A binder for this face of the mRNA interferase RelE from Chlamydiota has a mixed chemical problem to solve. Hydrophobic side chains lie exposed on the strands and loops, surrounded by lysines and arginines, so a partner must cover the greasy surface while accommodating the charges around it. The binding effects described here were only predicted, from structures that were also computed, and none was measured.

Target sequence: MTKKYKIEFNKKCLKDLKKIPPVFRNQIQEKVGQLAGNPRLEGFKKLQGSKKIPLYRVRCGDYRIVYVVNDDVLLILILEIGHRSTIYRNF

Starting nanobody (VHH): QVQLQESGGGLVQAGGSLRLSCTTSGLTDYNYVLSWFRQAPGEEREFVGAIWDDDGATDYADSVKGRFTISRDNAKNTFYLQMNSLKTEDTAVYYCAAKVYDLGRSIRIYGYWGQGTQVTVSS

Here is the predicted structure of the unmutated complex.
């Protein structure tokens, strides 16, 4: 039984994604598609600051994808996508 | 309110080592990432490295990889930048930063900066 999650993007994340060169954007979209079939891909990392809303992170080359998973409604919300050199100051 | 305070800066000879500390408060209920940045005179603030809250995963700028190590002591609400094999090019004001993912009714991503601590590497 393979569950398929719906992917939604945070509004700011969509704007940032348009700034990413097409080759890397395509690779990121492929990785995001993989999350729809398995939100806990090999190499994922869980971010914690709140027990009730766990964050996750996967890598796609030099890019980082930060997301939340809601298993109750089969939803993945992509919060942020950014290059490792810039994502940490993008706030 | 989130607050960050750096300490441990100073004068050190090239090839030497120095450890910076950043004490944090107000982060307990949030998801966050802790980072170090640096700024030399006349330049933009440059990313040095980051550590993720829960699993200690790190990212580093290429210019410091292998020489700098970030670590965290949650019991003391402090994270560190261990700088080894220092070069004169490492001279800068070093800042700690916290990036916060606030997942309440609306999703907000925002951040906080410390005041900075000077590191000077002499030849």
């Amino acid at each position: 039984m393979t569950k398929k999650y719906k992917i939604e993007f945070n509004k700011k994340c969509l704007k940032d994604l348009k700034k990413i060169p097409p080759v890397f954007r395509n690779q990121i979209q492929e990785k995001v598609g993989q999350l729809a079939g398995n939100p806990r891909l090999e190499g994922f990392k869980k971010l914690q600051g709140s027990k009730k809303i766990p964050l996750y992170r996967v890598r796609c080359g030099d890019y980082r994808i930060v997301y939340v998973v809601n298993d109750d409604v089969l939803l993945i919300l992509i919060l942020e996508i950014g290059h490792r050199s810039t994502i940490y100051r993008n706030f | 309110q989130v607050q960050l305070q750096e300490s441990g800066g100073g004068l050190v000879q090239a090839g030497g080592s120095l450890r910076l500390s950043c004490t944090t408060s107000g982060l307990t209920d949030y998801n966050y990432v802790l980072s170090w940045f640096r700024q030399a005179p006349g330049e933009e603030r440059e990313f040095v490295g980051a550590i993720w809250d829960d699993d200690g995963a790190t990212d580093y700028a290429d210019s410091v990889k292998g020489r700098f190590t970030i670590s965290r002591d949650n019991a003391k609400n402090t994270f560190y930048l261990q700088m080894n094999s220092l070069k004169t090019e490492d001279t800068a004001v070093y800042y700690c930063a916290a990036k916060v993912y606030d997942l309440g009714r609306s999703i907000r991503i925002y951040g906080y900066w410390g005041q900075g601590t000077q590191v000077t590497v002499s030849s």

Residues are numbered sequentially along each chain, without an antibody numbering scheme. All substitutions were in the nanobody, and each design was built on and compared with the best so far, the incumbent.

The first design combined p.Ala57Gly in CDR2 with p.Leu103Met in CDR3. Ala57 had grazed target Arg57, while Leu103 lay against target Leu55 and Leu79. The pair was predicted to be beneficial and became the incumbent. Met103 kept both leucines and also reached target Ile53, perhaps thanks to its longer, flexible chain. Gly57 only brushed target Lys45, but CDR1 gained backbone hydrogen bonds to target Gln48 and Ser50, so the credit could not be assigned.

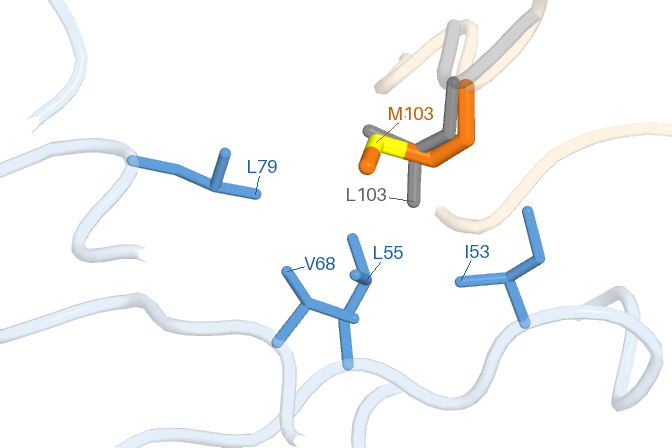
The p.Leu103Met site beside target Ile53, Leu55, Val68 and Leu79, with the old side chain gray, the new one orange and target residues blue. Here and below, any dashes link polar atoms that lie close in one sampled model; the description keeps to bonds found in a majority of the models.

Next came p.Tyr30Ala and p.Tyr101Phe. Tyr30 in CDR1 had shared a backbone hydrogen bond with target Ser50. Tyr101 in CDR3 had covered target Leu47, Leu55 and Val66 and hydrogen-bonded to target Glu80. The prediction was deleterious. Ala30 preserved the backbone bond and Phe101 the packing, so a likely cost was the bond to Glu80, which phenylalanine has no hydroxyl to make.

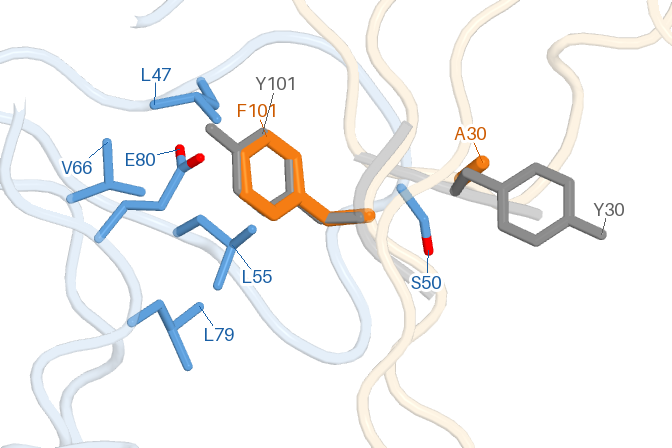
The p.Tyr101Phe and p.Tyr30Ala sites with target Leu47, Ser50, Leu55, Val66 and Glu80.

Another design made two CDR1 substitutions, p.Asn31Leu and p.Ser35Lys. Asn31 had hydrogen-bonded to the backbone of target Gln48 and Ser50 and rested on target Leu55, while Ser35 scarcely met target Tyr88. This was predicted to be strongly deleterious, and no reliable complex emerged. Leucine cannot replace the amide's hydrogen bonds, and lysine may have been too bulky, but either explanation was conjecture.

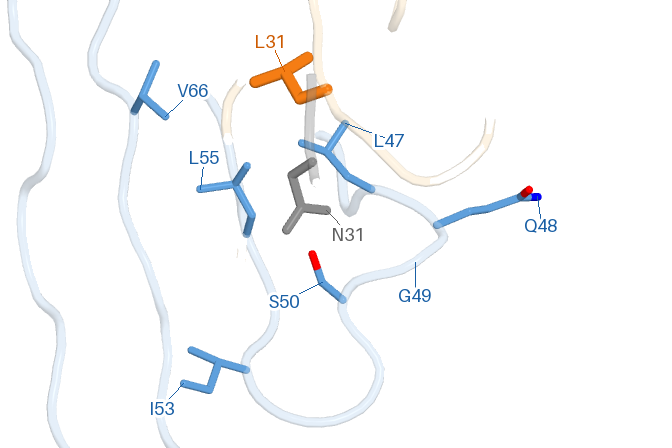
The p.Asn31Leu site near target Gln48, Ser50 and Leu55.

With p.Tyr30Asn and p.Tyr32Thr, two CDR1 rings were exchanged. Both residues had made backbone bonds, Tyr30 to target Ser50 and Tyr32 to target Gln48, and Tyr32 also lay over target Gln48 and Gly49. The model rated the pair deleterious. Both replacements made only glancing contact, suggesting that these side chains had helped position the backbone.

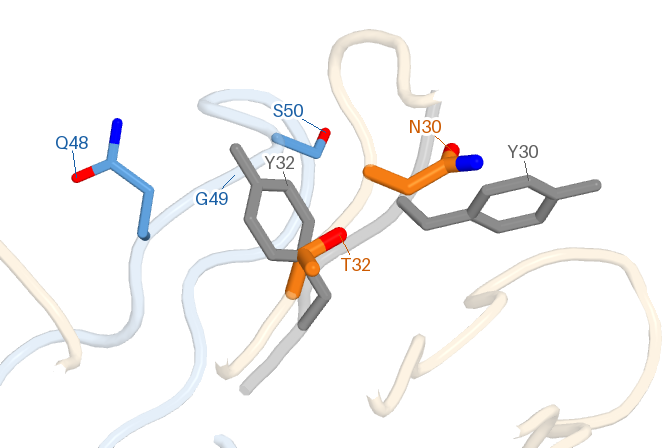
The p.Tyr32Thr and p.Tyr30Asn sites facing target Gln48, Gly49 and Ser50.

The substitutions p.Asp29Asn and p.Lys99Arg followed. Asp29 had just grazed target Ser50. Lys99 in CDR3 had formed a salt bridge with target Glu80, bonded to the backbone of target Ile87 and Asn90, and leaned on target Phe91. A deleterious effect was predicted. Asn29 made no lasting contact, and Arg99 kept the bridge but approached the like-charged target Lys12. The nanobody shifted and lost CDR1 hydrogen bonds, possibly because the larger cation fitted poorly.

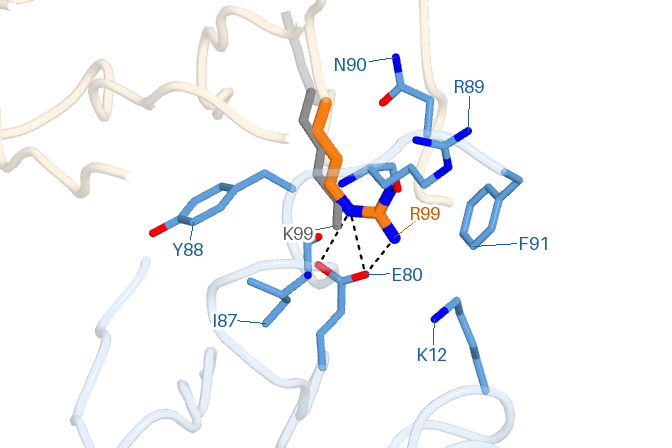
The p.Lys99Arg site among target Lys12, Glu80, Ile87, Asn90 and Phe91.

Then p.Asp29Gln was paired with p.Ile51Thr. Against the marginal contact of Asp29 with target Ser50, Ile51 in CDR2 had a backbone hydrogen bond to target Gln48. The result was predicted to be neutral, and the incumbent stayed. Both contacts survived, presumably because neither depended much on the side chain.

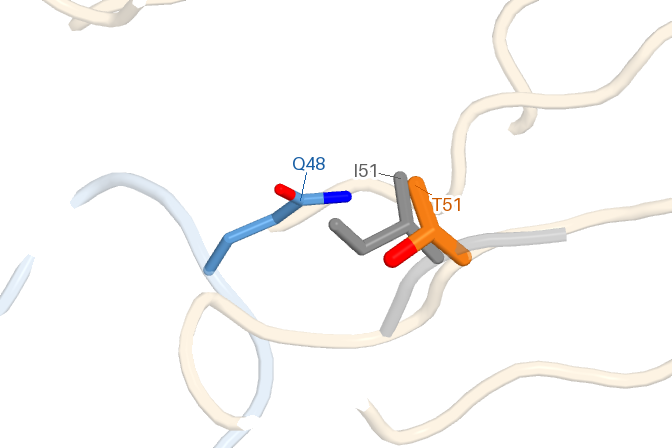
The p.Ile51Thr site next to target Gln48.

In the design carrying p.Tyr30Met and p.Leu34Gly, the outgoing Tyr30 had its backbone bond to target Ser50, and Leu34 hardly touched target Gln48. This too was neutral in the prediction and was not adopted. The nanobody shifted: Gly34 made no stable contact, Tyr32 let go of target Gln48, and Met30 and Asn31 bonded instead to target Lys52 and Ile53, respectively. The new bonds may have offset the losses.

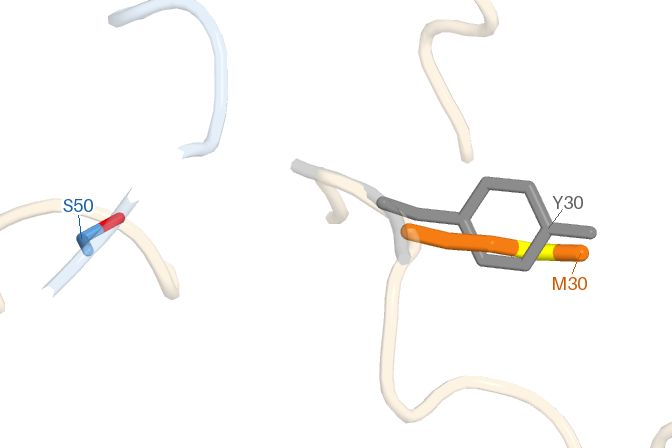
The p.Tyr30Met site with target Ser50.

Position 30 changed again in p.Tyr30Ile, alongside p.Val33Ile. Tyr30 had been bonded to target Ser50, and Val33 had sat against target Leu47 and Tyr88. Together they were predicted to be deleterious. Ile33 reached no new partner with its extra carbon, while Ile30 lost the backbone bond. Unlike Met30, it made no replacement bond, which may explain the difference.

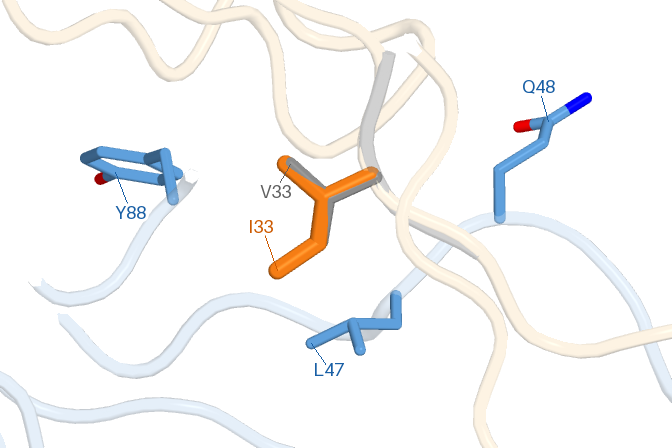
The p.Val33Ile site near target Leu47, Gln48 and Tyr88.

The neighbors Asn31 and Tyr32, which had together hydrogen-bonded to the target backbone at Gln48 and Ser50, were replaced through p.Asn31Thr and p.Tyr32Asn. The predicted effect was strongly deleterious. Thr31 only packed against target Leu47 and Leu55, and Asn32 had no persistent contact. Backbone bonds from binder Tyr30 and Ile51 vanished too, suggesting a broad loss of grip on this target loop.

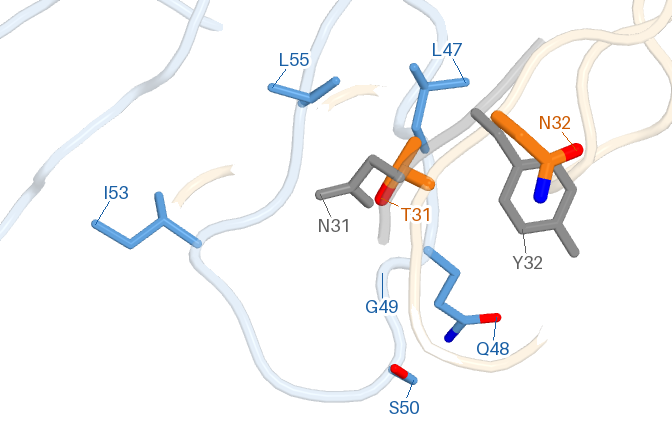
The p.Asn31Thr and p.Tyr32Asn sites along target Leu47, Gln48, Ser50 and Leu55.

A further design joined p.Ile51Thr to p.Tyr101Leu. Ile51 had its backbone bond to target Gln48, while Tyr101 spanned the target's hydrophobic patch and bonded to its Glu80. The combination was predicted to be severely deleterious, yielding no trustworthy binding geometry. Since Thr51 had been tolerated earlier, suspicion fell on Leu101, which has neither a broad ring nor a hydrogen-bond donor in its side chain.

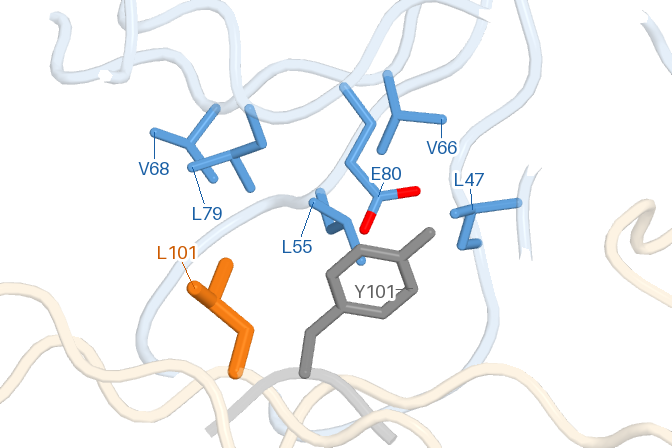
The p.Tyr101Leu site over target Leu47, Leu55, Val66 and Glu80.

Next, p.Thr58Asp accompanied p.Tyr101Trp. Thr58 in CDR2 had offered a backbone bond to target Arg59, and Tyr101 had contacted target Leu47, Leu55, Val66 and Glu80. Predicted to be beneficial, this design became the incumbent. Asp58 formed salt bridges with target Arg57 and Arg59, and binder Asp53 gained one with target Lys45. Trp101 retained the packing and the Glu80 bond, as an indole with its NH donor can. Both substitutions made chemical sense, but neither was tested alone.

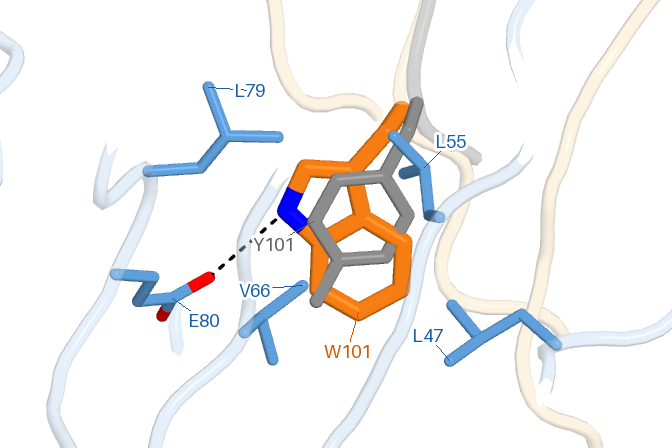
The p.Tyr101Trp site with target Leu47, Leu55, Val66, Leu79 and Glu80.

In CDR3, p.Met103Arg was tried with p.Gly111Ala. Met103 had nestled against target Ile53, Leu55 and Leu79, whereas Gly111 merely skimmed target Phe91. The calculation found this strongly deleterious. Arg103 lost Leu79, Ala111 made no regular contact, and binder Lys99 lost its bond to target Asn90. A charge probably suited the hydrophobic patch poorly, though removing glycine could also have strained the loop.

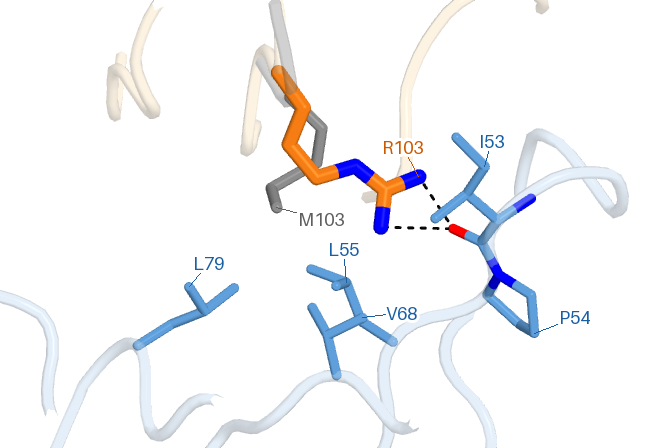
The p.Met103Arg site beside target Ile53, Leu55 and Leu79.

Then came p.Ser35Gly and p.Trp52Val. Ser35 had only brushed target Tyr88, but Trp52 in CDR2 had packed against target Leu47, Arg57, Val66 and Tyr88 and hydrogen-bonded to target Gln48 and Tyr88. A large deleterious effect was predicted. Gly35 had no stable partner, Val52 retained only the Tyr88 packing, and the nanobody moved, rearranging its framework contacts. Valine was most likely too small to fill the indole's place.

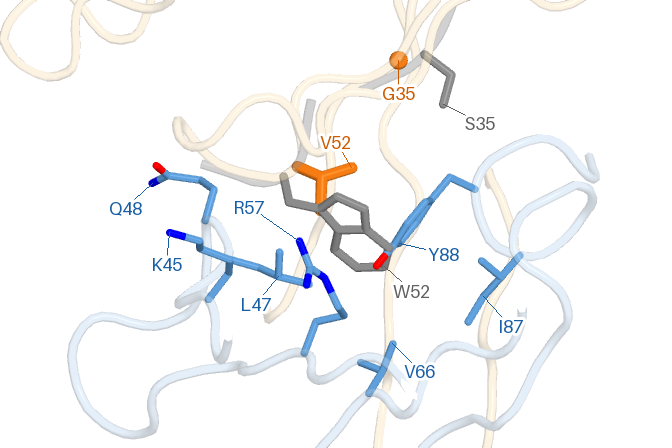
The p.Trp52Val and p.Ser35Gly sites among target Leu47, Gln48, Arg57, Val66 and Tyr88.

The substitution p.Asp29Gln returned with p.Tyr32Ser. Asp29 had been at the fringe of target Ser50, and Tyr32 had covered target Gln48 and Gly49, with a backbone bond to the former. This was predicted to be deleterious. Both new residues touched only lightly, and binder Tyr30 and Asn31 lost their bonds to target Ser50. Gln29 had been tolerated before, making Ser32 the likelier cause.

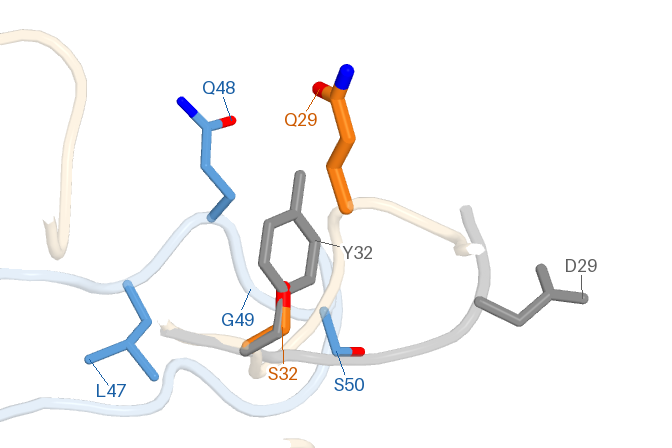
The p.Tyr32Ser and p.Asp29Gln sites facing target Leu47, Gln48, Gly49 and Ser50.

Another pairing was p.Tyr30Trp with p.Asn31Asp. Both original residues had bonded to the backbone of target Ser50, and Asn31 also touched target Leu47 and Leu55. The outcome was strongly deleterious in the model. Trp30 lost its bond, but Asp31 kept its bond and packing. The contacts did not account for so large a drop, although placing a carboxylate against leucines might have been costly.

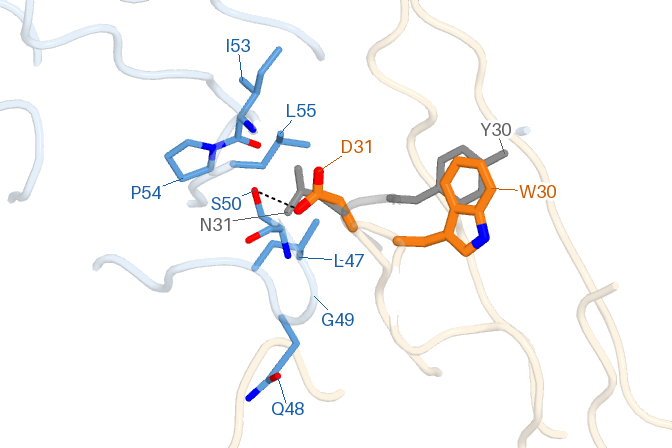
The p.Asn31Asp and p.Tyr30Trp sites near target Leu47, Ser50 and Leu55.

With p.Leu34Phe and p.Asp53Lys, the residues replaced were Leu34, barely within reach of target Gln48, and Asp53 in CDR2, salt-bridged to target Lys45. The design was predicted to be strongly deleterious. Phe34 found no lasting contact, and Lys53 lay against target Lys45 without a bridge. Reversing the charge was the probable problem, though the bulkier Phe34 may have contributed.

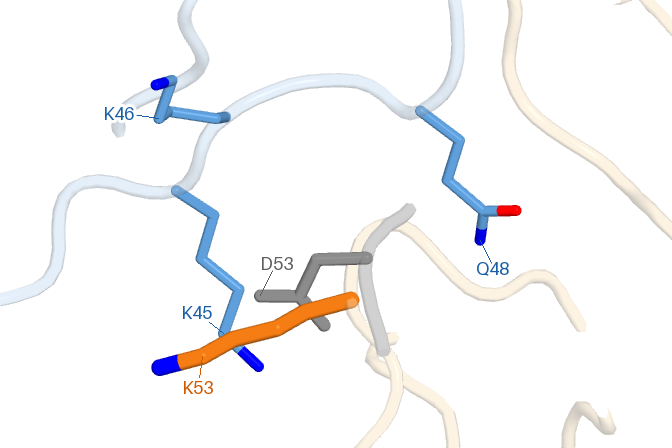
The p.Asp53Lys site beside target Lys45, Lys46 and Gln48.

The substitution p.Asn31Pro was combined with the reversion p.Asp58Thr. Asn31 had bonded to target Ser50 and touched target Leu47 and Leu55, while Asp58 had bridged target Arg57 and Arg59. The prediction was heavily deleterious. Pro31 packed without hydrogen bonding, and Thr58 made just a backbone bond to target Arg59. Polar contacts were lost at both sites, and either loss could have mattered.

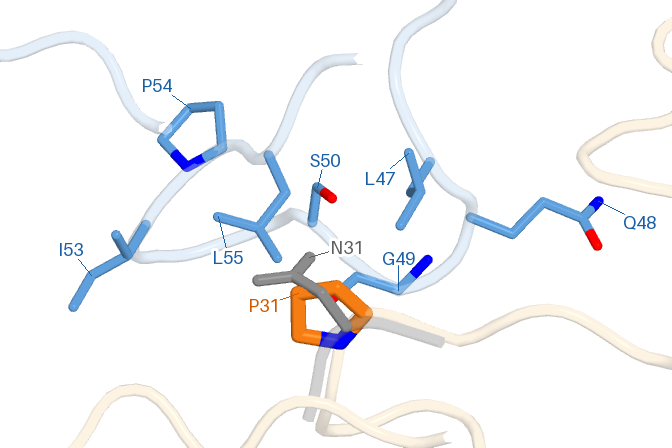
The p.Asn31Pro site along target Leu47, Gly49, Ser50 and Leu55.

Two phenylalanines entered through p.Tyr32Phe and p.Ile51Phe. Tyr32 and Ile51 had each made a backbone bond to target Gln48, with Tyr32 also packing there. They were predicted to be deleterious together. Phe32 only grazed target Leu47, Phe51 made no steady contact, and binder Tyr30, Asn31 and Trp52 lost bonds to the same target loop. Either the missing hydroxyl or the added bulk may have disturbed the fit.

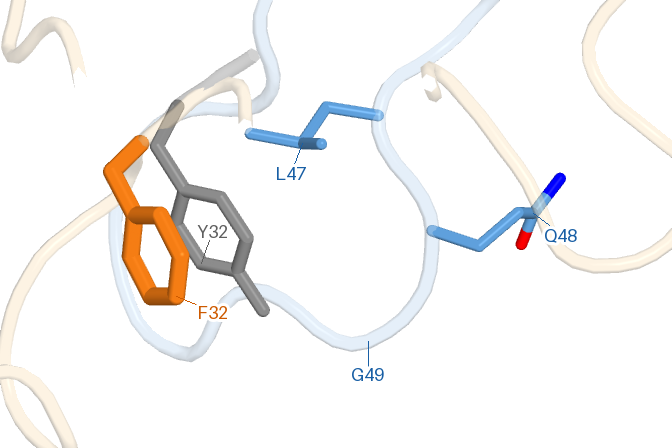
The p.Tyr32Phe site with target Leu47, Gln48 and Gly49.

The best design overall therefore carried p.Ala57Gly, p.Thr58Asp, p.Tyr101Trp and p.Leu103Met. It was predicted to be far better than the starting nanobody, with a confidently modelled interface.

Final sequence: QVQLQESGGGLVQAGGSLRLSCTTSGLTDYNYVLSWFRQAPGEEREFVGAIWDDDGGDDYADSVKGRFTISRDNAKNTFYLQMNSLKTEDTAVYYCAAKVWDMGRSIRIYGYWGQGTQVTVSS

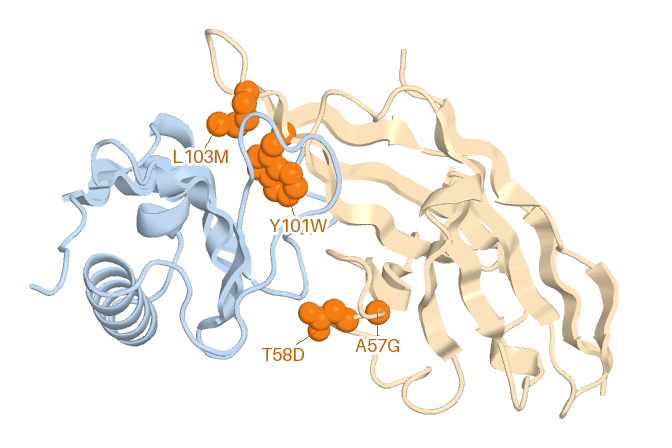
The whole final complex, with the target pale blue, the nanobody pale orange and side chains that differ from the start as orange spheres.

Because substitutions came in pairs, the lessons for single positions remained inferences. The predictions favored covering the target's hydrophobic surface with tryptophan at binder position 52, an aromatic able to donate a hydrogen bond to target Glu80 at 101, and a flexible nonpolar chain such as methionine at 103. Framework residues Phe37, Phe47 and Trp113, never varied, packed around target Tyr88 and Phe91.

Among the charges, the predictions favored aspartate at binder positions 53 and 58, facing target Lys45, Arg57 and Arg59, with the untested binder Asp59 bridging target Arg64 and Arg84. Lysine was preferred at 99, opposite target Glu80. In CDR1, they favored Asn31 and Tyr32, with Tyr30 a safe choice, hydrogen-bonded to the target backbone from Gln48 to Ser50. Every design that replaced binder residue 31 or 32 fared worse, and the predictions also argued against small aliphatic residues at 52 or 101, phenylalanine at 101, and positive charge at 53 or 103.